# Nanobody mutations against a DUF4143 domain-containing protein

The target is a DUF4143 domain-containing protein from a Gammaproteobacteria bacterium.

Target sequence: MPRHILNWVHWRQDAYGDDLALHYFRDRDGREVDFVVTDRREPSLLVECKLSDGGPARGLKYLAGKFPKAEAWQIAATGRKRYKTPAGIRVAPAEVFLSGLV

Starting binder, a nanobody numbered sequentially along its chain: QVQLQESGGGLVQAGGSLRLSCKASGITSIRMVYTWYRQAPGKERELVALIVNRRISRTVDSVKGRFTISRDNVQNTVYLEMNNLKPEDTAVYYCNAFDLLTREDYWGQGTQVTVSS

Backbone model:
Amino acid sequence: MPRHILNWVHWRQDAYGDDLALHYFRDRDGREVDFVVTDRREPSLLVECKLSDGGPARGLKYLAGKFPKAEAWQIAATGRKRYKTPAGIRVAPAEVFLSGLV
Amino acid sequence: QVQLQESGGGLVQAGGSLRLSCKASGITSIRMVYTWYRQAPGKERELVALIVNRRISRTVDSVKGRFTISRDNVQNTVYLEMNNLKPEDTAVYYCNAFDLLTREDYWGQGTQVTVSS
Repeated sequence: MPRHILNWVHWRQDAYGDDLALHYFRDRDGREVDFVVTDRREPSLLVECKLSDGGPARGLKYLAGKFPKAEAWQIAATGRKRYKTPAGIRVAPAEVFLSGLV
Repeated sequence: QVQLQESGGGLVQAGGSLRLSCKASGITSIRMVYTWYRQAPGKERELVALIVNRRISRTVDSVKGRFTISRDNVQNTVYLEMNNLKPEDTAVYYCNAFDLLTREDYWGQGTQVTVSS
């Protein structure tokens, strides 16, 4: 049985070993997260990127629920909304997030 | 397109310090995630540190406490401060910029760091 965190599809292998790695998450059910950072194979940062405002994406909700210690963000290129869901997902404009004004 | 220029490499004795810089030019780079990689002769390239924004960064365990990554969004420059350098840190260091929205990345030409015993 494939383990979702260990069965990354279209992921970028930017480290050799288990220390720090960058991934694109996609599973068999089509749940996706655009940018995942793992630290010792444990997700520590989840970022889903959208063009415009919208509620948290299905894949982001799935991974954030599965890994509640990970910092979870949905960012929008043209969006203006900034809030935090009850589940702890932070939503912000991409410029606000990437500039560190969050 | 985004162009990256690394600088700040050189020869240093073990225990010394260097600060690498990665200057981004071209189209605005504020939305890029920056990563420092290194590649020693005969070895595969490895991730050293990444920075998503001024608050969110990560480093590999082998350099944790010795290397610090930071970024200056006004100057479009990313830094890697390397302290307590060891001969094992000898490598060519590369800067990478990854655009989260387009999923394109850009690489610098690299800067040599040599740590003598």

All structures and binding effects described here are computed predictions, not measurements.

## The CDR3 loop

How does R to W at position 103 affect the affinity of the starting binder, our initial reference?

Result: Predicted affinity decreases. The binder's R103 lies against target Y24 and forms a salt bridge with target D34, whereas the mutant cannot be placed reliably on the target. Tryptophan removes the charge and adds a rigid ring, and either could be responsible.

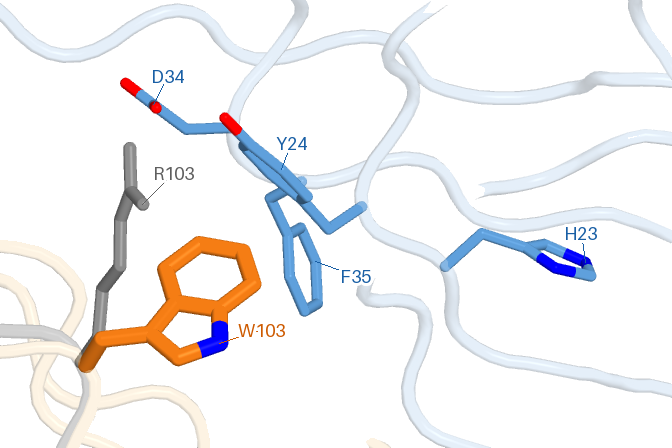
R to W at position 103, overlaid on the reference pose near target Y24, D34 and F35, with the old side chain gray, the new one orange and target residues blue. Here and below, any dashes link polar atoms that lie close in one sampled model; the text counts only contacts that most of the models share.

What about L to E at position 101: is it worth it?

Result: Probably not; binding is predicted to fall. The binder's L101 rests on target C49 and A77, and with glutamate no dependable pose emerges. A carboxylate is probably costly to bury against these nonpolar side chains.

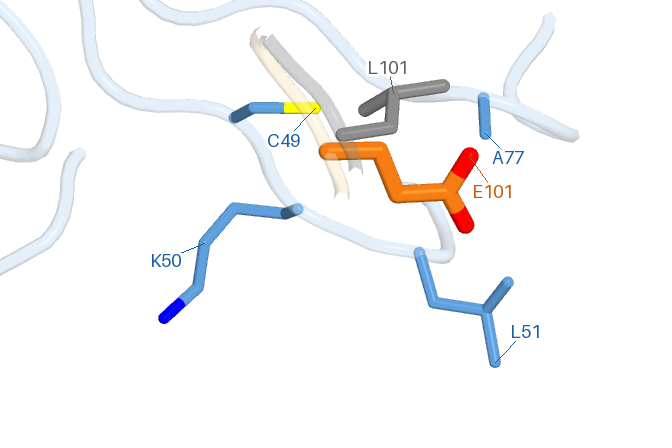
L to E at position 101, with target C49, K50, L51 and A77.

Does R to S at position 103 strengthen binding?

Result: No, predicted binding stays about the same. Serine gives up the contacts with target Y24 and D34 and only grazes target R3. The salt bridge therefore seems dispensable, which suggests that tryptophan's problem was its bulk.

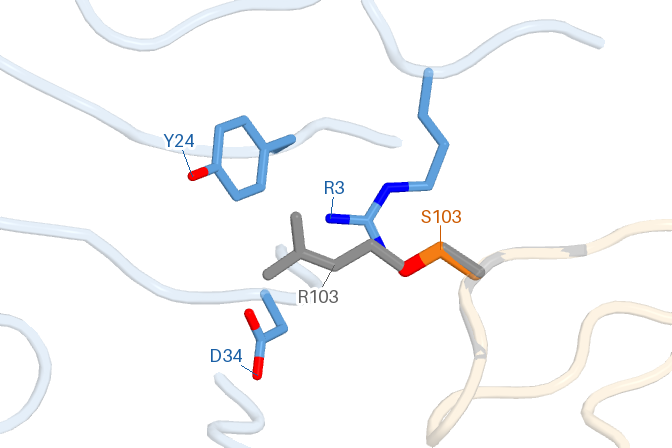
R to S at position 103, with target R3, Y24 and D34.

## CDR2 and the neighbouring loops

Is the mutant combining R to Y at position 55 with L to W at position 100 worth synthesizing for tighter binding?

Result: No, it is predicted to bind far worse. In the reference, R55 of CDR2 just brushes target V102, while L100 of CDR3 sits on target F35 and C49. The mutant has no reliable pose. Tryptophan may be too large for the leucine's site, but the two mutations cannot be judged separately.

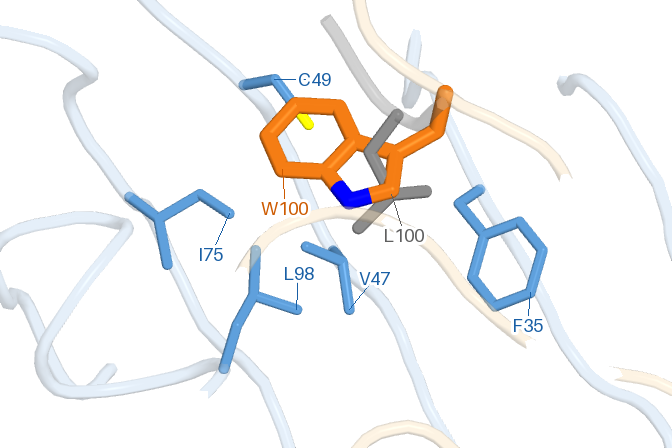
L to W at position 100, overlaid on the reference pose near target F35, V47, C49, I75 and L98.

What does R to N at position 55 do to affinity?

Result: Predicted affinity increases, and this mutant becomes the reference. Asparagine trades a faint contact with target V102 for an equally faint one with target G100. Elsewhere, binder R45 gains a salt bridge to target D14 and binder F98 meets target W11, while binder D61 loses its backbone hydrogen bond to target D19. A short, neutral residue may suit this edge, though its own contacts do not explain the gain.

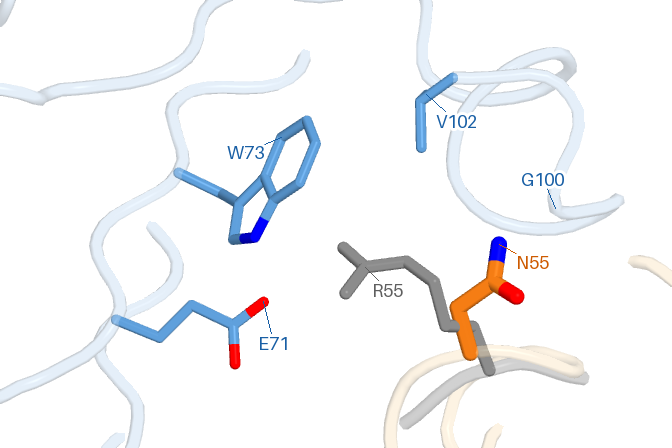
R to N at position 55, with target E71, W73, G100 and V102.

Would M to S at position 32, in CDR1, be worth it?

Result: Probably not; weaker binding is expected. The binder's M32 has no lasting target contact, and serine only skims target L98. Some packing is gained elsewhere, but hydrogen bonds disappear between binder Y37 and target R12, and between binder R58 and the backbone of target S44. Methionine may support the loop's shape, making the effect indirect.

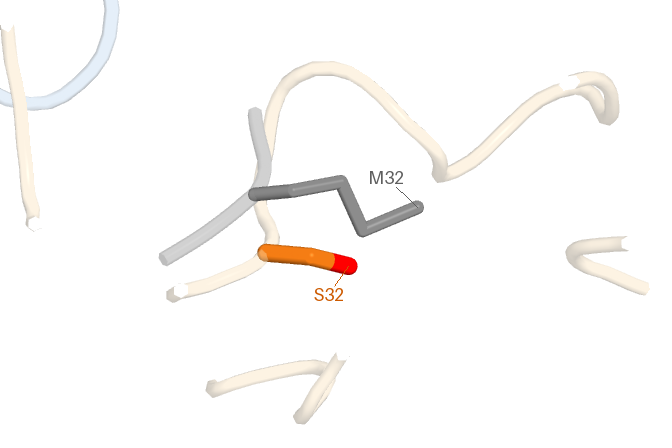
M to S at position 32, with no target residue near enough to be drawn.

Does R to M at position 58, together with L to Y at position 100, strengthen binding?

Result: No, predicted binding gets much weaker. The reference's R58, in CDR2, lies on target L20, hydrogen bonds to target S44 and pairs with target E71, while its L100 rests on target F35. No trustworthy pose is found for the mutant. Methionine cannot replace those polar bonds, and tyrosine brings bulk and a hydroxyl to a greasy site, so either may contribute.

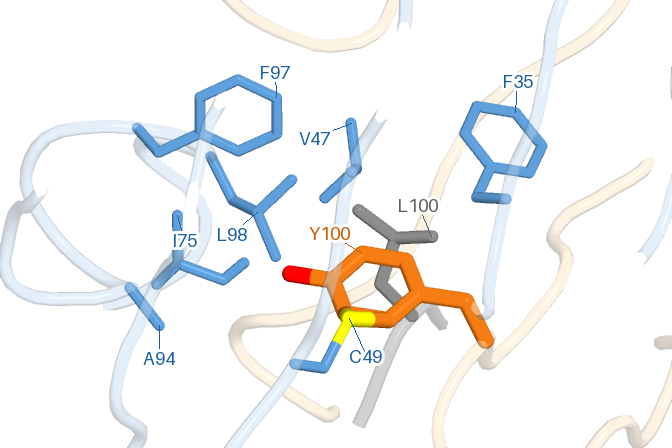
L to Y at position 100, with target F35, V47, C49, I75 and L98.

## The surface around target F35

Is V to K at position 33 worth synthesizing if the goal is tighter binding?

Result: No, it is expected to bind far worse. The binder's V33, in CDR1, lightly touches target F35, and the lysine mutant finds no convincing pose. A long, charged side chain probably fits poorly beside this aromatic ring.

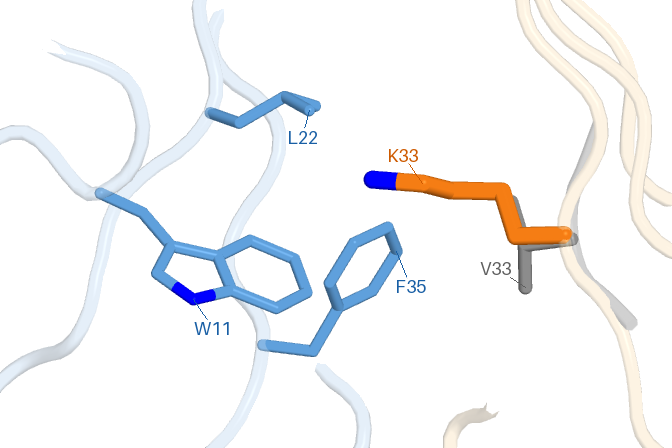
V to K at position 33, overlaid on the reference pose near target W11, L22 and F35.

How does L to F at position 100 affect affinity?

Result: Predicted affinity decreases. Leucine contacts target F35, and phenylalanine extends this to target V47, C49, I75 and L98. However, binder E44, R45 and V60 lose their respective contacts with target Y16, D14 and L20, and binder K64 approaches the like charge of target R40. The ring may fill its site at the expense of the framework's fit.

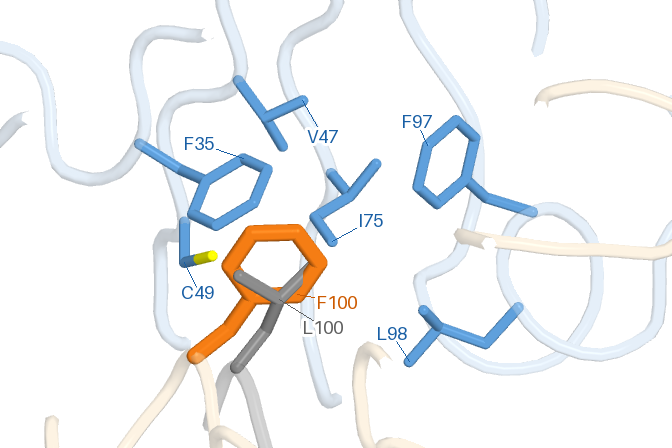
L to F at position 100, with target F35, V47, C49, I75 and L98.

Is V to P at position 33 worth it?

Result: Probably, yes. A gain in binding is predicted, and this mutant becomes the reference. Proline sits against target F35, which valine only grazed. Binder L50 and L101 gain packing with target L20 and C49 respectively, and binder D61 recovers its hydrogen bond to target D19, although the bonds from binder Y37 and R45 to target R12 and D14 are lost. Proline's compact ring probably suits the aromatic face and may also stiffen CDR1.

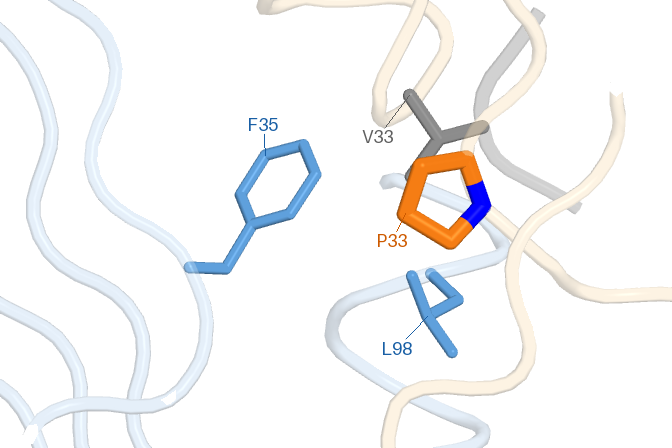
V to P at position 33, with target F35 and L98.

Does L to H at position 100 strengthen binding?

Result: No, modelled binding gets much weaker. Leucine lies on target F35 and C49, whereas the histidine mutant cannot be positioned with confidence. Taken with the other mutations here, this suggests that the site disfavors rings, and polar ones especially.

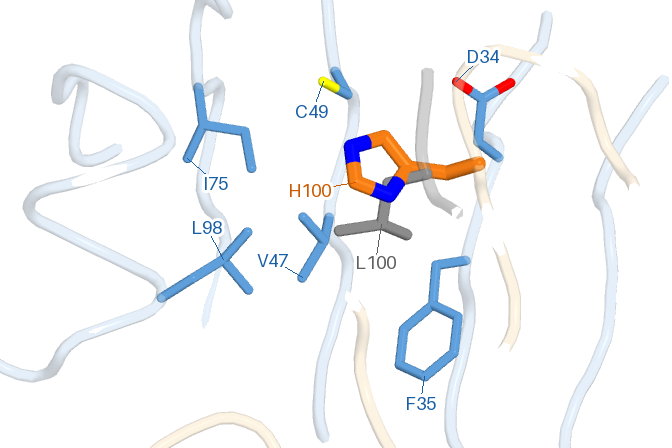
L to H at position 100, overlaid on the reference pose near target F35, V47, C49, I75 and L98.

For tighter binding, is F to M at position 98 worth synthesizing?

Result: No, it is predicted to bind worse. Both side chains reach from CDR3 to target F35, so the contacts do not explain the loss. Flexible methionine may be a poorer partner for that ring than phenylalanine.

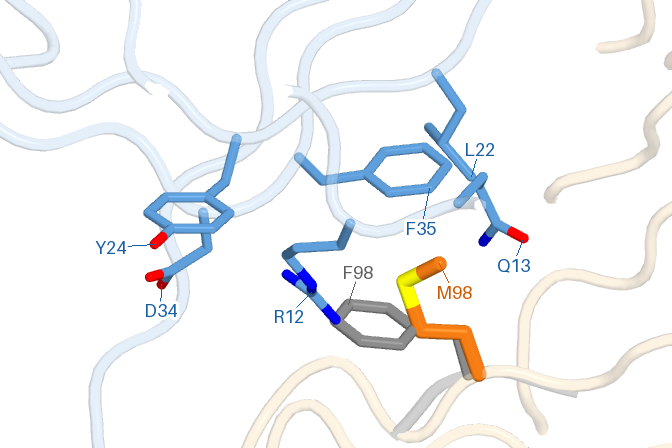
F to M at position 98, with target R12, L22, Y24 and F35.

What effect does P to Y at position 33 have on affinity?

Result: Predicted affinity decreases sharply. Tyrosine keeps the contact with target F35 and adds a hydrogen bond to target R12. But binder F98 comes off target F35, and binder L101 leaves target C49 and L51. The large ring appears to crowd out CDR3, reinforcing the case for a compact residue here.

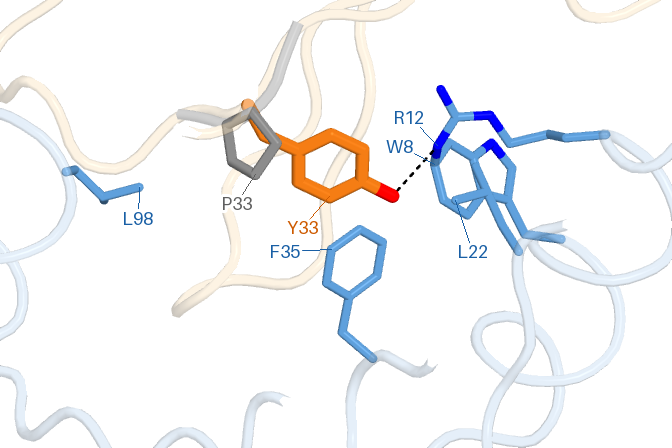
P to Y at position 33, with target W8, R12, L22 and F35.

What about F to I at position 98: is it worth it?

Result: Probably not; binding is predicted to fall. Isoleucine loses phenylalanine's contact with target F35 and finds no stable replacement. The pose shifts, and binder R31 leaves target L98. As with methionine, being hydrophobic seems insufficient without phenylalanine's shape.

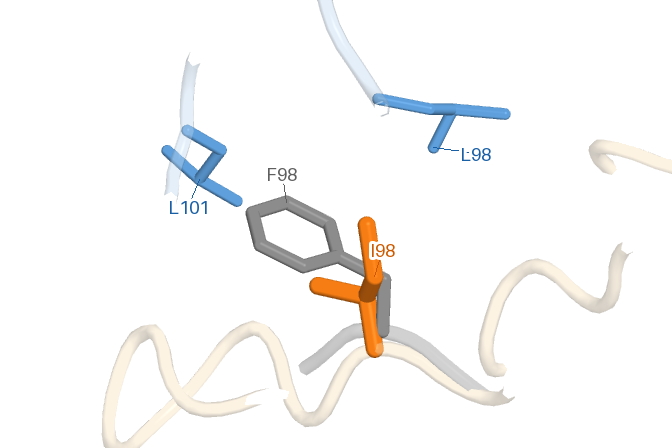
F to I at position 98, with the reference binder overlaid on the new pose near target L98 and L101.

## The target strands from L20 to L45

Does I to F at position 56, combined with R to K at position 103, strengthen binding?

Result: Yes, it strengthens predicted binding, and both mutations enter the reference. In CDR2, I56 contacts target L45 and F97, whereas F56 spreads across target V37, S44 and L45. K103 keeps the salt bridge to target D34 but drops arginine's contacts with target Y24 and E32. Binder V52 also gains target L45, while binder L50 loses target L20. A flat ring plausibly covers these strands well, but neither mutation can be credited alone.

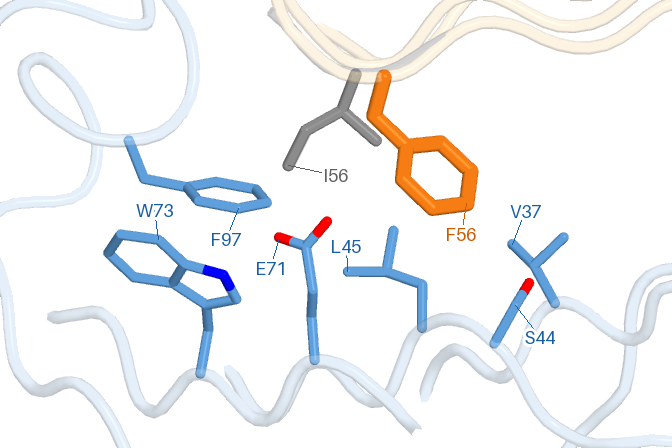
I to F at position 56, with target V37, S44, L45 and F97.

Is L to F at position 50 worth synthesizing for tighter binding?

Result: No, it is predicted to bind far worse. The binder's L50, in CDR2, rests on target L22 and V37. Phenylalanine keeps both and reaches target L20, but binder V60 loses that same residue, while binder I30 picks up target A77. The ring may disturb a snug fit, though these changes hardly explain so large a drop.

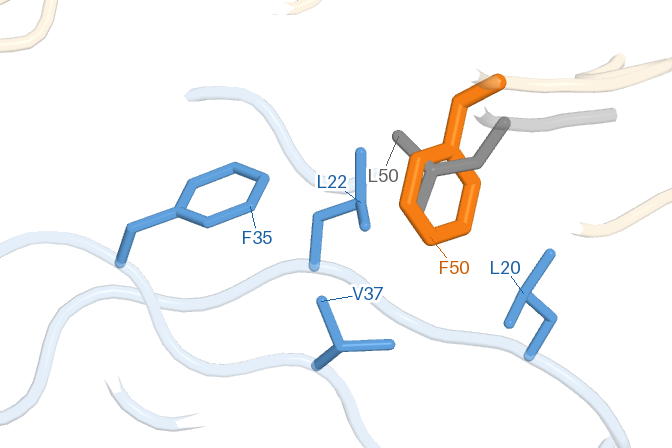
L to F at position 50, with target L20, L22, F35 and V37.

How is affinity affected by F to I at position 56 together with F to Y at position 98?

Result: Predicted affinity decreases. Isoleucine returns to target L45 and F97, giving up target V37 and S44, and binder V52 loses target L45. Y98 still contacts target F35, as phenylalanine did. Reduced strand coverage could be the cause, but so could the added hydroxyl.

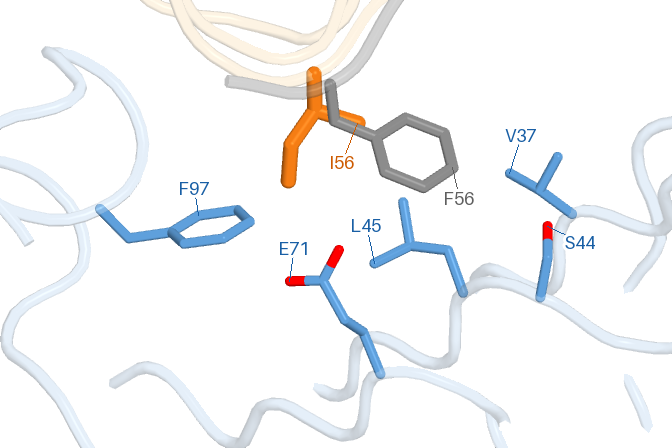
F to I at position 56, with target V37, S44, L45 and F97.

Would T to R at position 35, in CDR1, be worth it?

Result: Probably not; a loss of binding is expected. Threonine only brushes target L22. Arginine presses against it without forming a salt bridge, and binder L47 loses its own contact with that leucine. Binder L101 also exchanges target K50 for A77. An unpaired charge probably suits this nonpolar spot poorly.

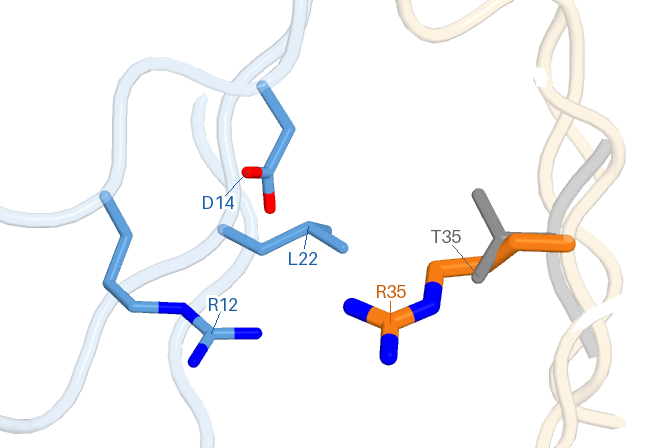
T to R at position 35, with target R12, D14 and L22.

## The resulting interface

The best design carries V to P at position 33, R to N at position 55, I to F at position 56 and R to K at position 103. It has a confidently modelled interface and is predicted to bind far better than the starting nanobody.

Final binder sequence: QVQLQESGGGLVQAGGSLRLSCKASGITSIRMPYTWYRQAPGKERELVALIVNRNFSRTVDSVKGRFTISRDNVQNTVYLEMNNLKPEDTAVYYCNAFDLLTKEDYWGQGTQVTVSS

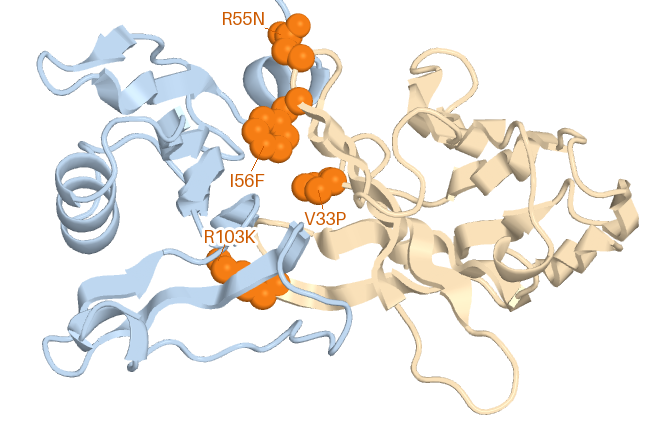
The whole final complex, with the target pale blue, the binder pale orange and the side chains that differ from the start as orange spheres.

What does this target want from a binder? The predictions favor closely fitted hydrophobic side chains on its strands. Around target F35, that means compact proline at binder position 33, phenylalanine at 98 and leucine at 100, with leucine at 101 beside target C49. Leucine at binder position 50 covers target L22 and V37, and phenylalanine at 56, favored as part of a paired mutation, covers target V37, S44 and L45.

Polar contacts surround this core in the model. Binder N53 and N55 hydrogen bond to the backbone of target F97 and G100 respectively. Binder R58, D61 and K103 pair with target D39, R40 and D34, and binder N96 and D105 engage target R12. Most of these were never varied, and position 103 also tolerates serine.

The predictions argue against introducing charge at binder positions 33, 35 and 101, placing aromatic rings at 33, 50 and 100 or tryptophan at 103, and replacing M32 with serine. A larger side chain that touches more of the target can still lower predicted affinity, apparently by costing its neighbours their fit.